# Mutating a nanobody against a bacterial SnoaL-like domain-containing protein

Target, a SnoaL-like domain-containing protein: MNRATFDDYIARFNARDASAFEDYIADDMEMLNGALRFTGVAGMKDHYQNKIWPDFDERLNPLRFIGNDAHVAIEMRTEFEALADNPDTLFGAVRKGEMFVYHGLIMYDLRDGRFTKIQVAYNSFTNIKLDGTEIEMGLPH

Starting nanobody binder, numbered sequentially along its chain: DVQLQASGGGSVQAGGSLRLSCVASQNINRFASMGWYRQVPGSQRERVALISGDDTDYAGSVEGRFTISRDNAKNSIYLQMNNLKPEDSAVYYCRAAFFVEYWGQGTQVTVSS

Structure prediction before any mutation:
């Protein structure tokens, strides 16, 4: 997968366009993200449409990219902005506009232009409060 | 893996009290939130009480009667339930979350008139 094709996936992901999962995710895709485990297009839709995007504006930012026909590897910074005051999110109680920032690496395995495995490894996960205070949340793994 | 074990359910007369306990298999400091949910047969699970850092949140139907607390040394959260009513009868579930959710098996609470 070249950078331009990968950037189309990322742009649609960042636009909260779940139709991108139908185009880029294999039905047998395996997600390995700390303790998070799921499979396929149905798993992607359930996780993002039901558990993340209702509470957060998530933006995945590739910082470095290496790709070929079998793999994509990125360094990434992912930002989550809380959409409302909510006592009950996967990241705990939040105020509207609070930020959570992941920094780490993602490996994508490919078959016929579709992701068959997505593996995430984190360096940090930071909560940025409305006053700019930064709190290290610890890694989910 | 994370395991949550809820206990302390039972049968009590209306106006009585119960204390639920939930013990985690891991250090509870790692979770962004923990809490209690309840379910009556044929209904969705409903939020009862949450604890996230120093913040607590209660369903309106239990506010003032129920108190959530945590003990980091025992890897536990608790739900003190006072002035129980028949409508509080349900299976009570412990939940912990940080990016993923973990659920306990639940403990039955039955409040008779």
């Amino acid at each position: 997968m070249n950078r331009a094709t990968f950037d189309d996936y990322i742009a649609r992901f960042n636009a909260r366009d779940a139709s991108a999962f139908e185009d880029y995710i294999a039905d047998d895709m395996e997600m390995l993200n700390g303790a998070l485990r799921f499979t396929g297009v149905a798993g992607m839709k359930d996780h993002y449409q039901n558990k993340i995007w209702p509470d957060f504006d998530e933006r995945l930012n590739p910082l470095r990219f290496i790709g070929n026909d079998a793999h994509v590897a990125i360094e990434m910074r992912t930002e989550f902005e809380a959409l409302a005051d909510n006592p009950d999110t996967l990241f705990g109680a939040v105020r509207k506009g609070e930020m959570f920032v992941y920094h780490g690496l993602i490996m994508y395995d490919l078959r016929d232009g579709r992701f068959t495995k997505i593996q995430v490894a984190y360096n940090s996960f930071t909560n940025i409060k409305l006053d700019g205070t930064e709190i290290e949340m610890g890694l989910p793994h | 893996d994370v395991q949550l074990q809820a206990s302390g359910g039972g049968s009590v007369q209306a106006g009585g009290s119960l204390r639920l306990s939930c013990v985690a298999s891991q250090n509870i400091n790692r979770f962004a939130s923990m809490g209690w949910y309840r379910q009556v047969p044929g209904s969705q699970r409903e939020r009862v009480a949450l604890i996230s850092g120093d913040d607590t949140d209660y369903a309106g139907s239990v506010e003032g009667r129920f108190t959530i607390s945590r003990d980091n040394a025992k890897n536990s959260i608790y739900l003190q339930m006072n002035n129980l009513k028949p409508e509080d009868s349900a299976v009570y579930y412990c939940r912990a979350a940080f990016f993923v959710e973990y659920w306990g098996q639940g403990t039955q609470v039955t409040v008779s008139s």

All structures and binding effects described here are computed predictions, not measurements.

## Variant 1

Q: The binder's Glu101, in CDR3, rests against target Leu90. Would aspartate in place of Glu101 be expected to raise or lower binding?

A: Lower it, most likely, so the starting design remains the parent sequence, the best design so far. Asp101 makes no lasting contact, probably because it is too short to reach Leu90. Binder Phe98 also loses target Phe91, while binder Phe99 gains target Tyr102.

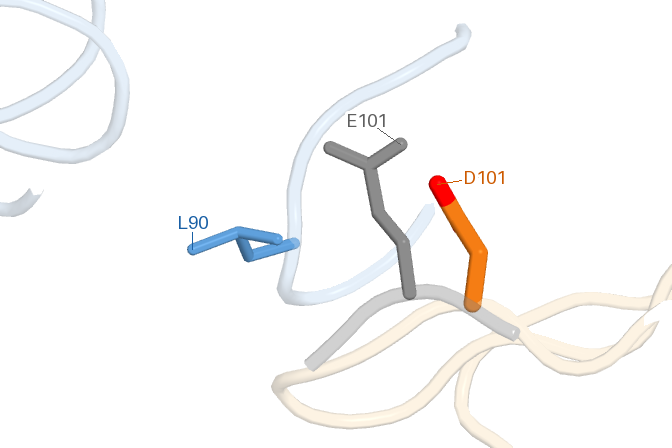
Aspartate (orange) in place of Glu101 (gray), with target Leu90 (blue). Each close-up shows one of several predicted models, with close polar atoms joined by dashes; the text counts only contacts that most of the models share.

## Variant 2

Q: The binder's Arg95, in CDR3, forms a salt bridge with target Asp88. Is a variant with isoleucine in place of Arg95 at least as good as the parent sequence?

A: No, it is predicted to fall far short, and no reliable bound structure emerges. A short, uncharged side chain presumably cannot replace arginine beside the acidic Asp88.

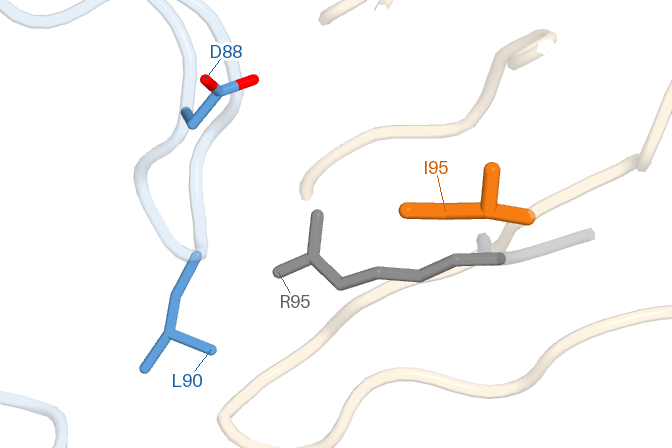
Isoleucine in place of Arg95, with target Asp88 and Leu90.

## Variant 3

Q: The binder's Ala97, in CDR3, just grazes target Leu90. What does phenylalanine in place of Ala97 do to the interaction?

A: It greatly loosens the predicted interaction, leaving the binder's placement uncertain. There may be no room for a ring so close to the target loop.

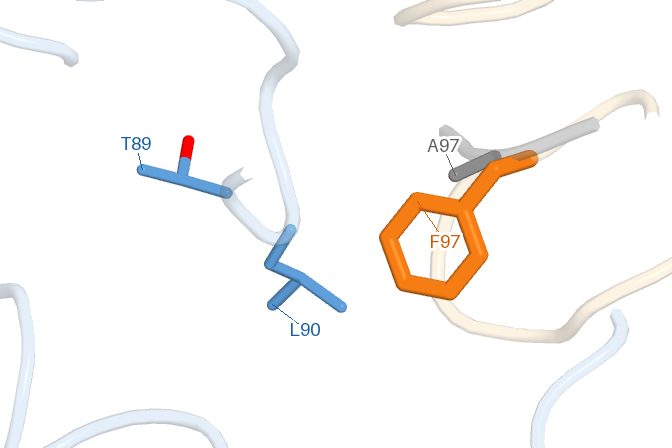
Phenylalanine in place of Ala97, with target Thr89 and Leu90.

## Variant 4

Q: The binder's Ser52, in CDR2, touches target Ala93 and hydrogen-bonds to its backbone. Binder Phe98, in CDR3, meets target Phe91, Phe125, Met137, Gly138 and Pro140. With lysine in place of Ser52 and serine in place of Phe98, does binding match, exceed or fall short of the parent sequence's?

A: It is expected to fall far short, and the complex cannot be modelled with confidence. Lysine may crowd the loop while serine gives up hydrophobic contact, but the two effects cannot be separated.

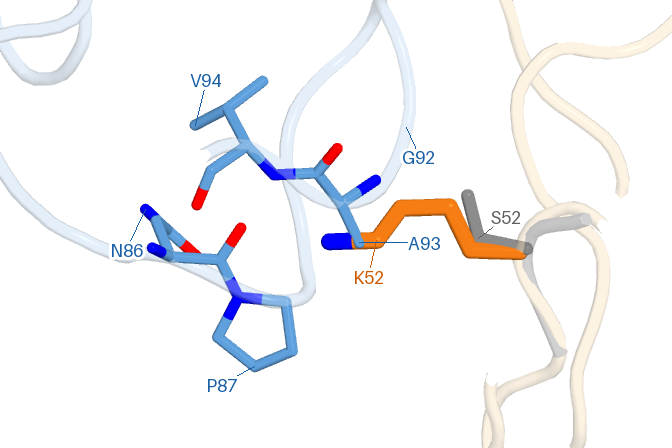
Lysine in place of Ser52, laid onto the parent sequence's pose, with target Asn86, Pro87, Gly92, Ala93 and Val94.

## Variant 5

Q: The binder's Asp57, in CDR2, lies against target Pro87. What happens to binding with tyrosine in place of Asp57?

A: Binding probably improves, and this variant becomes the parent sequence. Tyr57 keeps Pro87 and reaches target Ala93, although binder Phe98 loses target Phe91. An aromatic face likely suits proline's nonpolar ring better than a carboxylate does.

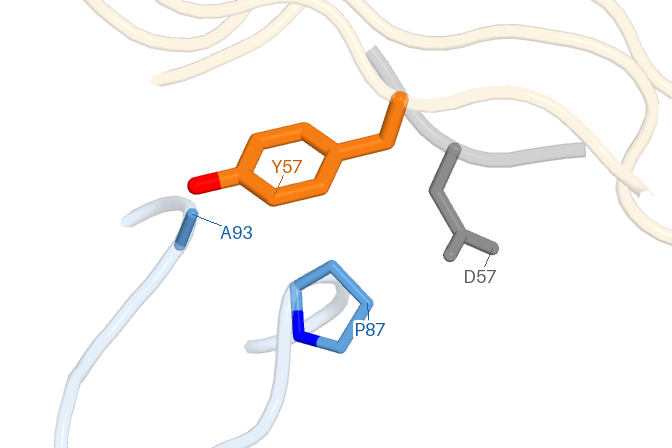
Tyrosine in place of Asp57, with target Pro87 and Ala93.

## Variant 6

Q: The binder's Ser33, in CDR1, lightly brushes target Gly92. Does histidine in place of Ser33 improve or worsen binding?

A: It sharply worsens predicted binding, with no dependable arrangement of the two proteins. The imidazole ring may be too bulky or too polar for this spot.

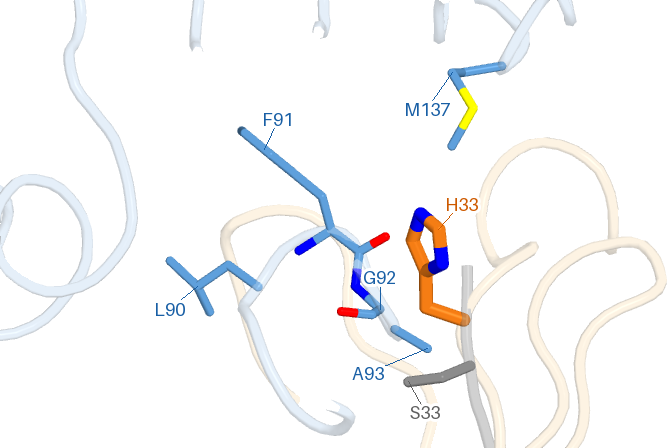
Histidine in place of Ser33, with target Leu90, Phe91, Gly92, Ala93 and Met137.

## Variant 7

Q: The binder's Ser52 sits against target Ala93, hydrogen-bonded to its backbone. Would threonine in place of Ser52 be expected to raise or lower binding?

A: Lower it, most likely, and by a lot. Thr52 keeps both interactions, and the binder's framework Arg47 gains contact with target Asp88, so the contacts do not explain the drop.

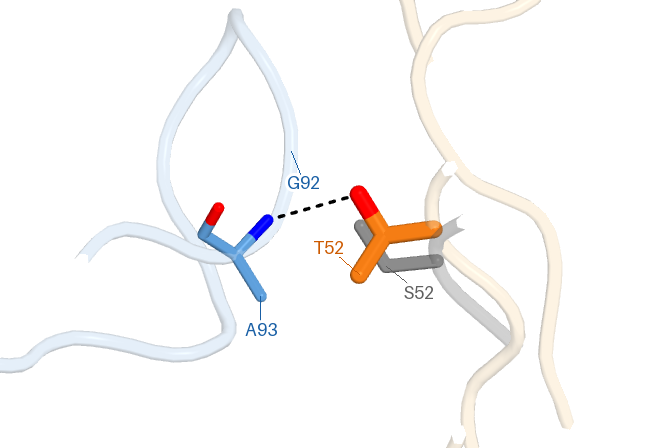
Threonine in place of Ser52, with target Gly92 and Ala93.

## Variant 8

Q: The binder's Ser33 only skims target Gly92, and its CDR2 residue Asp55 has no stable partner on the target. With valine in place of Ser33 and serine in place of Asp55, does the variant at least equal the parent sequence?

A: Yes, it is predicted to surpass it, and both mutations carry forward. Val33 settles against Gly92, and Ser55 faintly touches target Ala93. Binder Arg47 gains target Asp88 and binder Phe98 regains target Phe91, while binder Tyr57 loses Ala93. Snugger packing or less negative charge near an acidic loop could help, but neither mutation can be credited alone.

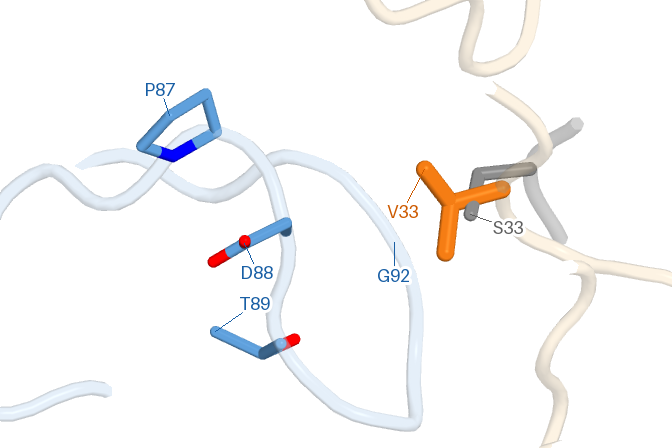
Valine in place of Ser33, with target Pro87, Asp88, Thr89 and Gly92.

## Variant 9

Q: The binder's Tyr102, in CDR3, makes marginal contact with target Ala35. What does leucine in place of Tyr102 do to the interaction?

A: It loosens the modelled interaction. Leu102 has no consistent target contact. So little is lost that the cause is unclear, though the ring may help support CDR3.

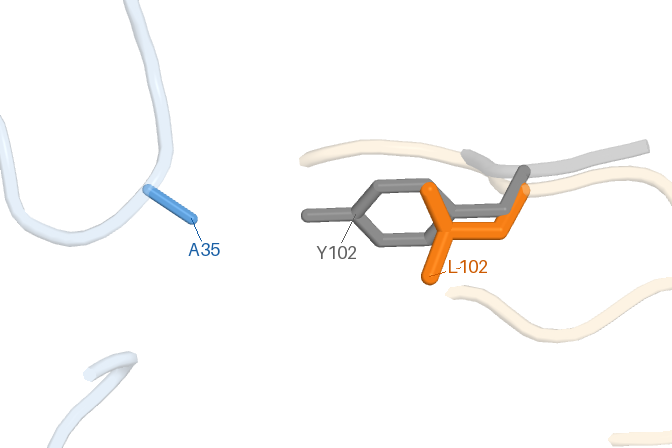
Leucine in place of binder Tyr102, with target Ala35.

## Variant 10

Q: In the current parent sequence, binder Arg95 only grazes target Asp88 and Leu90. With asparagine in place of Arg95, is that level of binding retained, exceeded or missed?

A: Missed by a wide margin, in the prediction, and no trustworthy complex results. Such light contacts do not account for this. As with isoleucine, losing a long, positive side chain near Asp88 may be the cause.

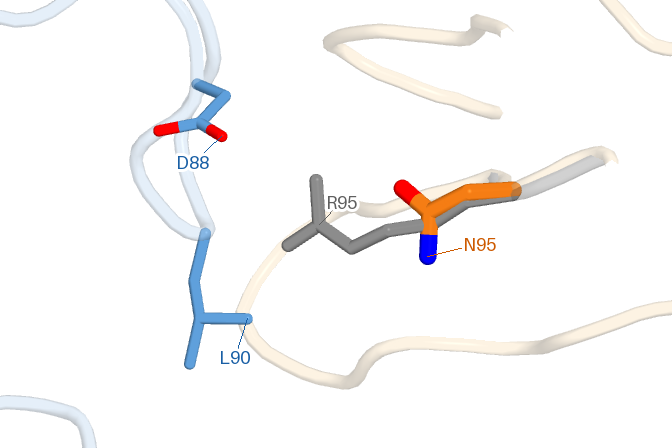
Asparagine in place of Arg95, laid onto the parent sequence's pose, with target Asp88 and Leu90.

## Variant 11

Q: The binder's Leu50, in CDR2, presses against target Pro87 and Asp88. What happens to binding with histidine in place of Leu50?

A: Binding probably deteriorates severely, and the binder's position becomes unclear. A flat, polar ring may be unable to reproduce leucine's nonpolar fit.

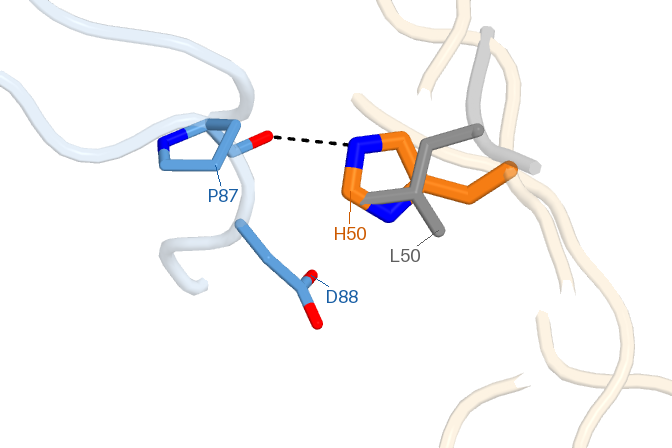
Histidine in place of Leu50, with target Pro87 and Asp88.

## Variant 12

Q: The binder's Tyr57 now leans on target Pro87 alone. Does valine in place of Tyr57 improve or worsen binding?

A: It greatly worsens computed binding. Val57 still meets Pro87, but binder Ser52 loses its packing against target Ala93. Since tyrosine also outperforms aspartate, a broad ring seems to matter more than simply being uncharged.

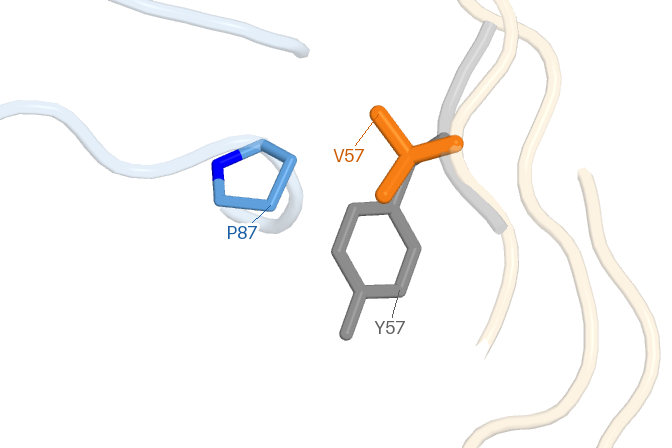
Valine in place of Tyr57, with target Pro87.

## Variant 13

Q: The binder's Phe99, in CDR3, now lies among target Phe91, Tyr122, Phe125 and Pro140, with a backbone-to-backbone hydrogen bond to target Leu90. Would tryptophan in place of Phe99 be expected to raise or lower binding?

A: Raise it, most likely, making this the new parent sequence. Trp99 keeps the hydrogen bond, Phe91 and Phe125, and trades Tyr122 and Pro140 for target Phe80 and Tyr102. Binder Val33 also gains target Asp88. The larger indole plausibly fills this aromatic pocket more fully.

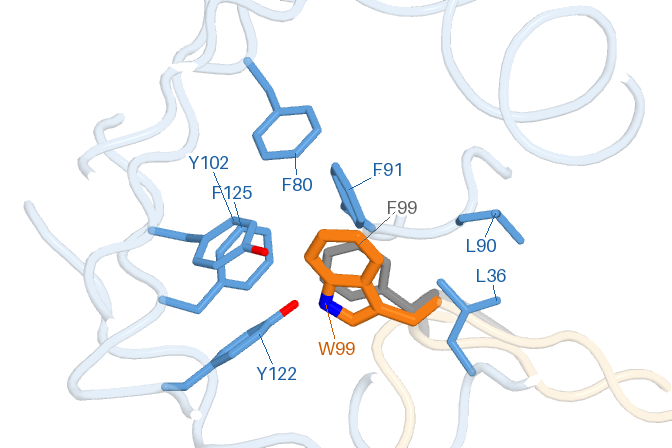
Tryptophan in place of Phe99, with target Leu36, Phe80, Leu90, Phe91, Tyr102, Tyr122 and Phe125.

## Variant 14

Q: The binder's Ser52 still touches target Ala93 and bonds to its backbone. Does threonine in place of Ser52 match, exceed or fall short of this newer parent sequence?

A: It is predicted to fall short. Thr52 stays against Ala93 but loses the hydrogen bond, and binder Val33 loses target Asp88. Threonine also fares badly in variant 7 with the bond intact, so its extra methyl group may be the shared problem.

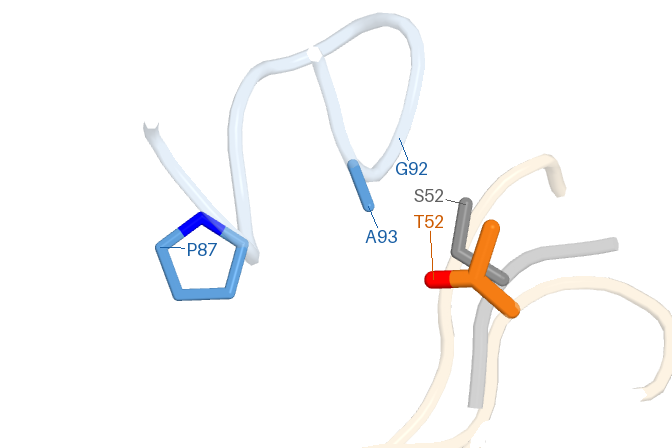
Threonine in place of Ser52, with target Pro87, Gly92 and Ala93.

## Variant 15

Q: The binder's Phe98 nestles against target Phe91, Phe125 and Met137. What does leucine in place of Phe98 do to the interaction?

A: It is expected to loosen it. Leu98 keeps both phenylalanines but loses Met137, and binder Val33 loses target Asp88, although binder Arg95 recovers its salt bridge there. The smaller side chain probably covers this hydrophobic patch less well.

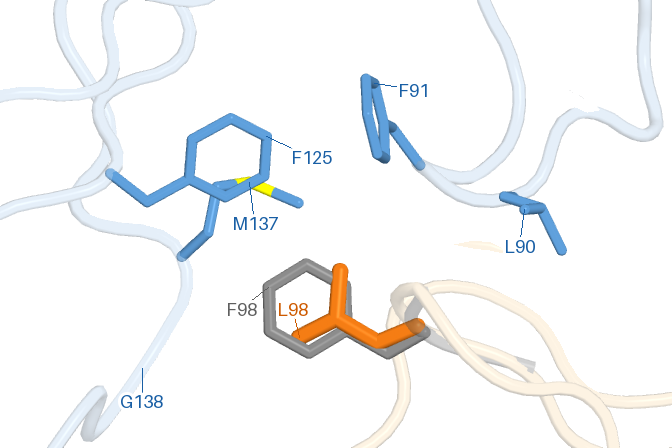
Leucine in place of Phe98, with target Leu90, Phe91, Phe125, Met137 and Gly138.

## What the predictions favor

The best design is variant 13, which carries Val33, Ser55, Tyr57 and Trp99 and is predicted to bind far better than the starting nanobody.

Its sequence: DVQLQASGGGSVQAGGSLRLSCVASQNINRFAVMGWYRQVPGSQRERVALISGDSTYYAGSVEGRFTISRDNAKNSIYLQMNNLKPEDSAVYYCRAAFWVEYWGQGTQVTVSS

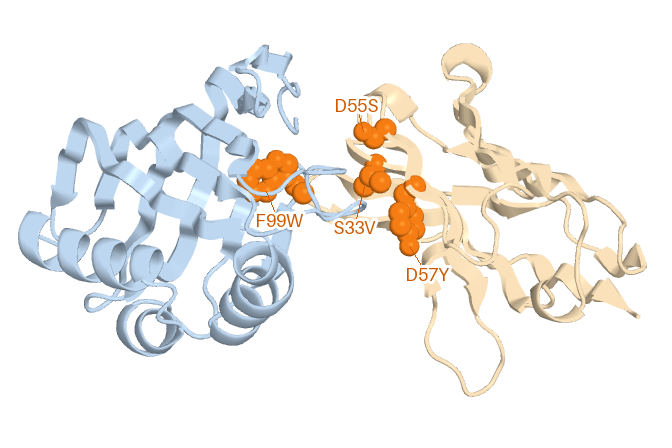
The final complex, with the target pale blue, the binder pale orange and side chains that differ from the start as orange spheres.

The modelled binder grips the target loop from Pro87 to Ala93 and a neighboring aromatic pocket. Around target Phe91 and Phe125, the predictions favor large aromatic side chains in CDR3: phenylalanine at 98 and tryptophan at 99, whose backbone also bonds to target Leu90.

Along the loop, they favor the binder's aromatic Tyr57 and nonpolar Leu50 against target Pro87, and its small Ser52 bonded to target Ala93. Binder Val33 fits against target Gly92, though its benefit is seen only together with Ser55. Near target Asp88, they favor keeping the binder's positive Arg95, even though its salt bridge comes and goes.

Other binder contacts are untested by mutation. Tyr37 hydrogen-bonds to target Asp88 and Arg47 forms a salt bridge with it, Ala32 meets target Phe91, and Val100 covers target Ala35 and Leu36.

In the binder, the predictions argue against rings at 33 and 97, histidine at 50, threonine at 52, and smaller side chains at 57, 95, 98, 101 and 102. A residue that hardly contacts the target is not necessarily free to change.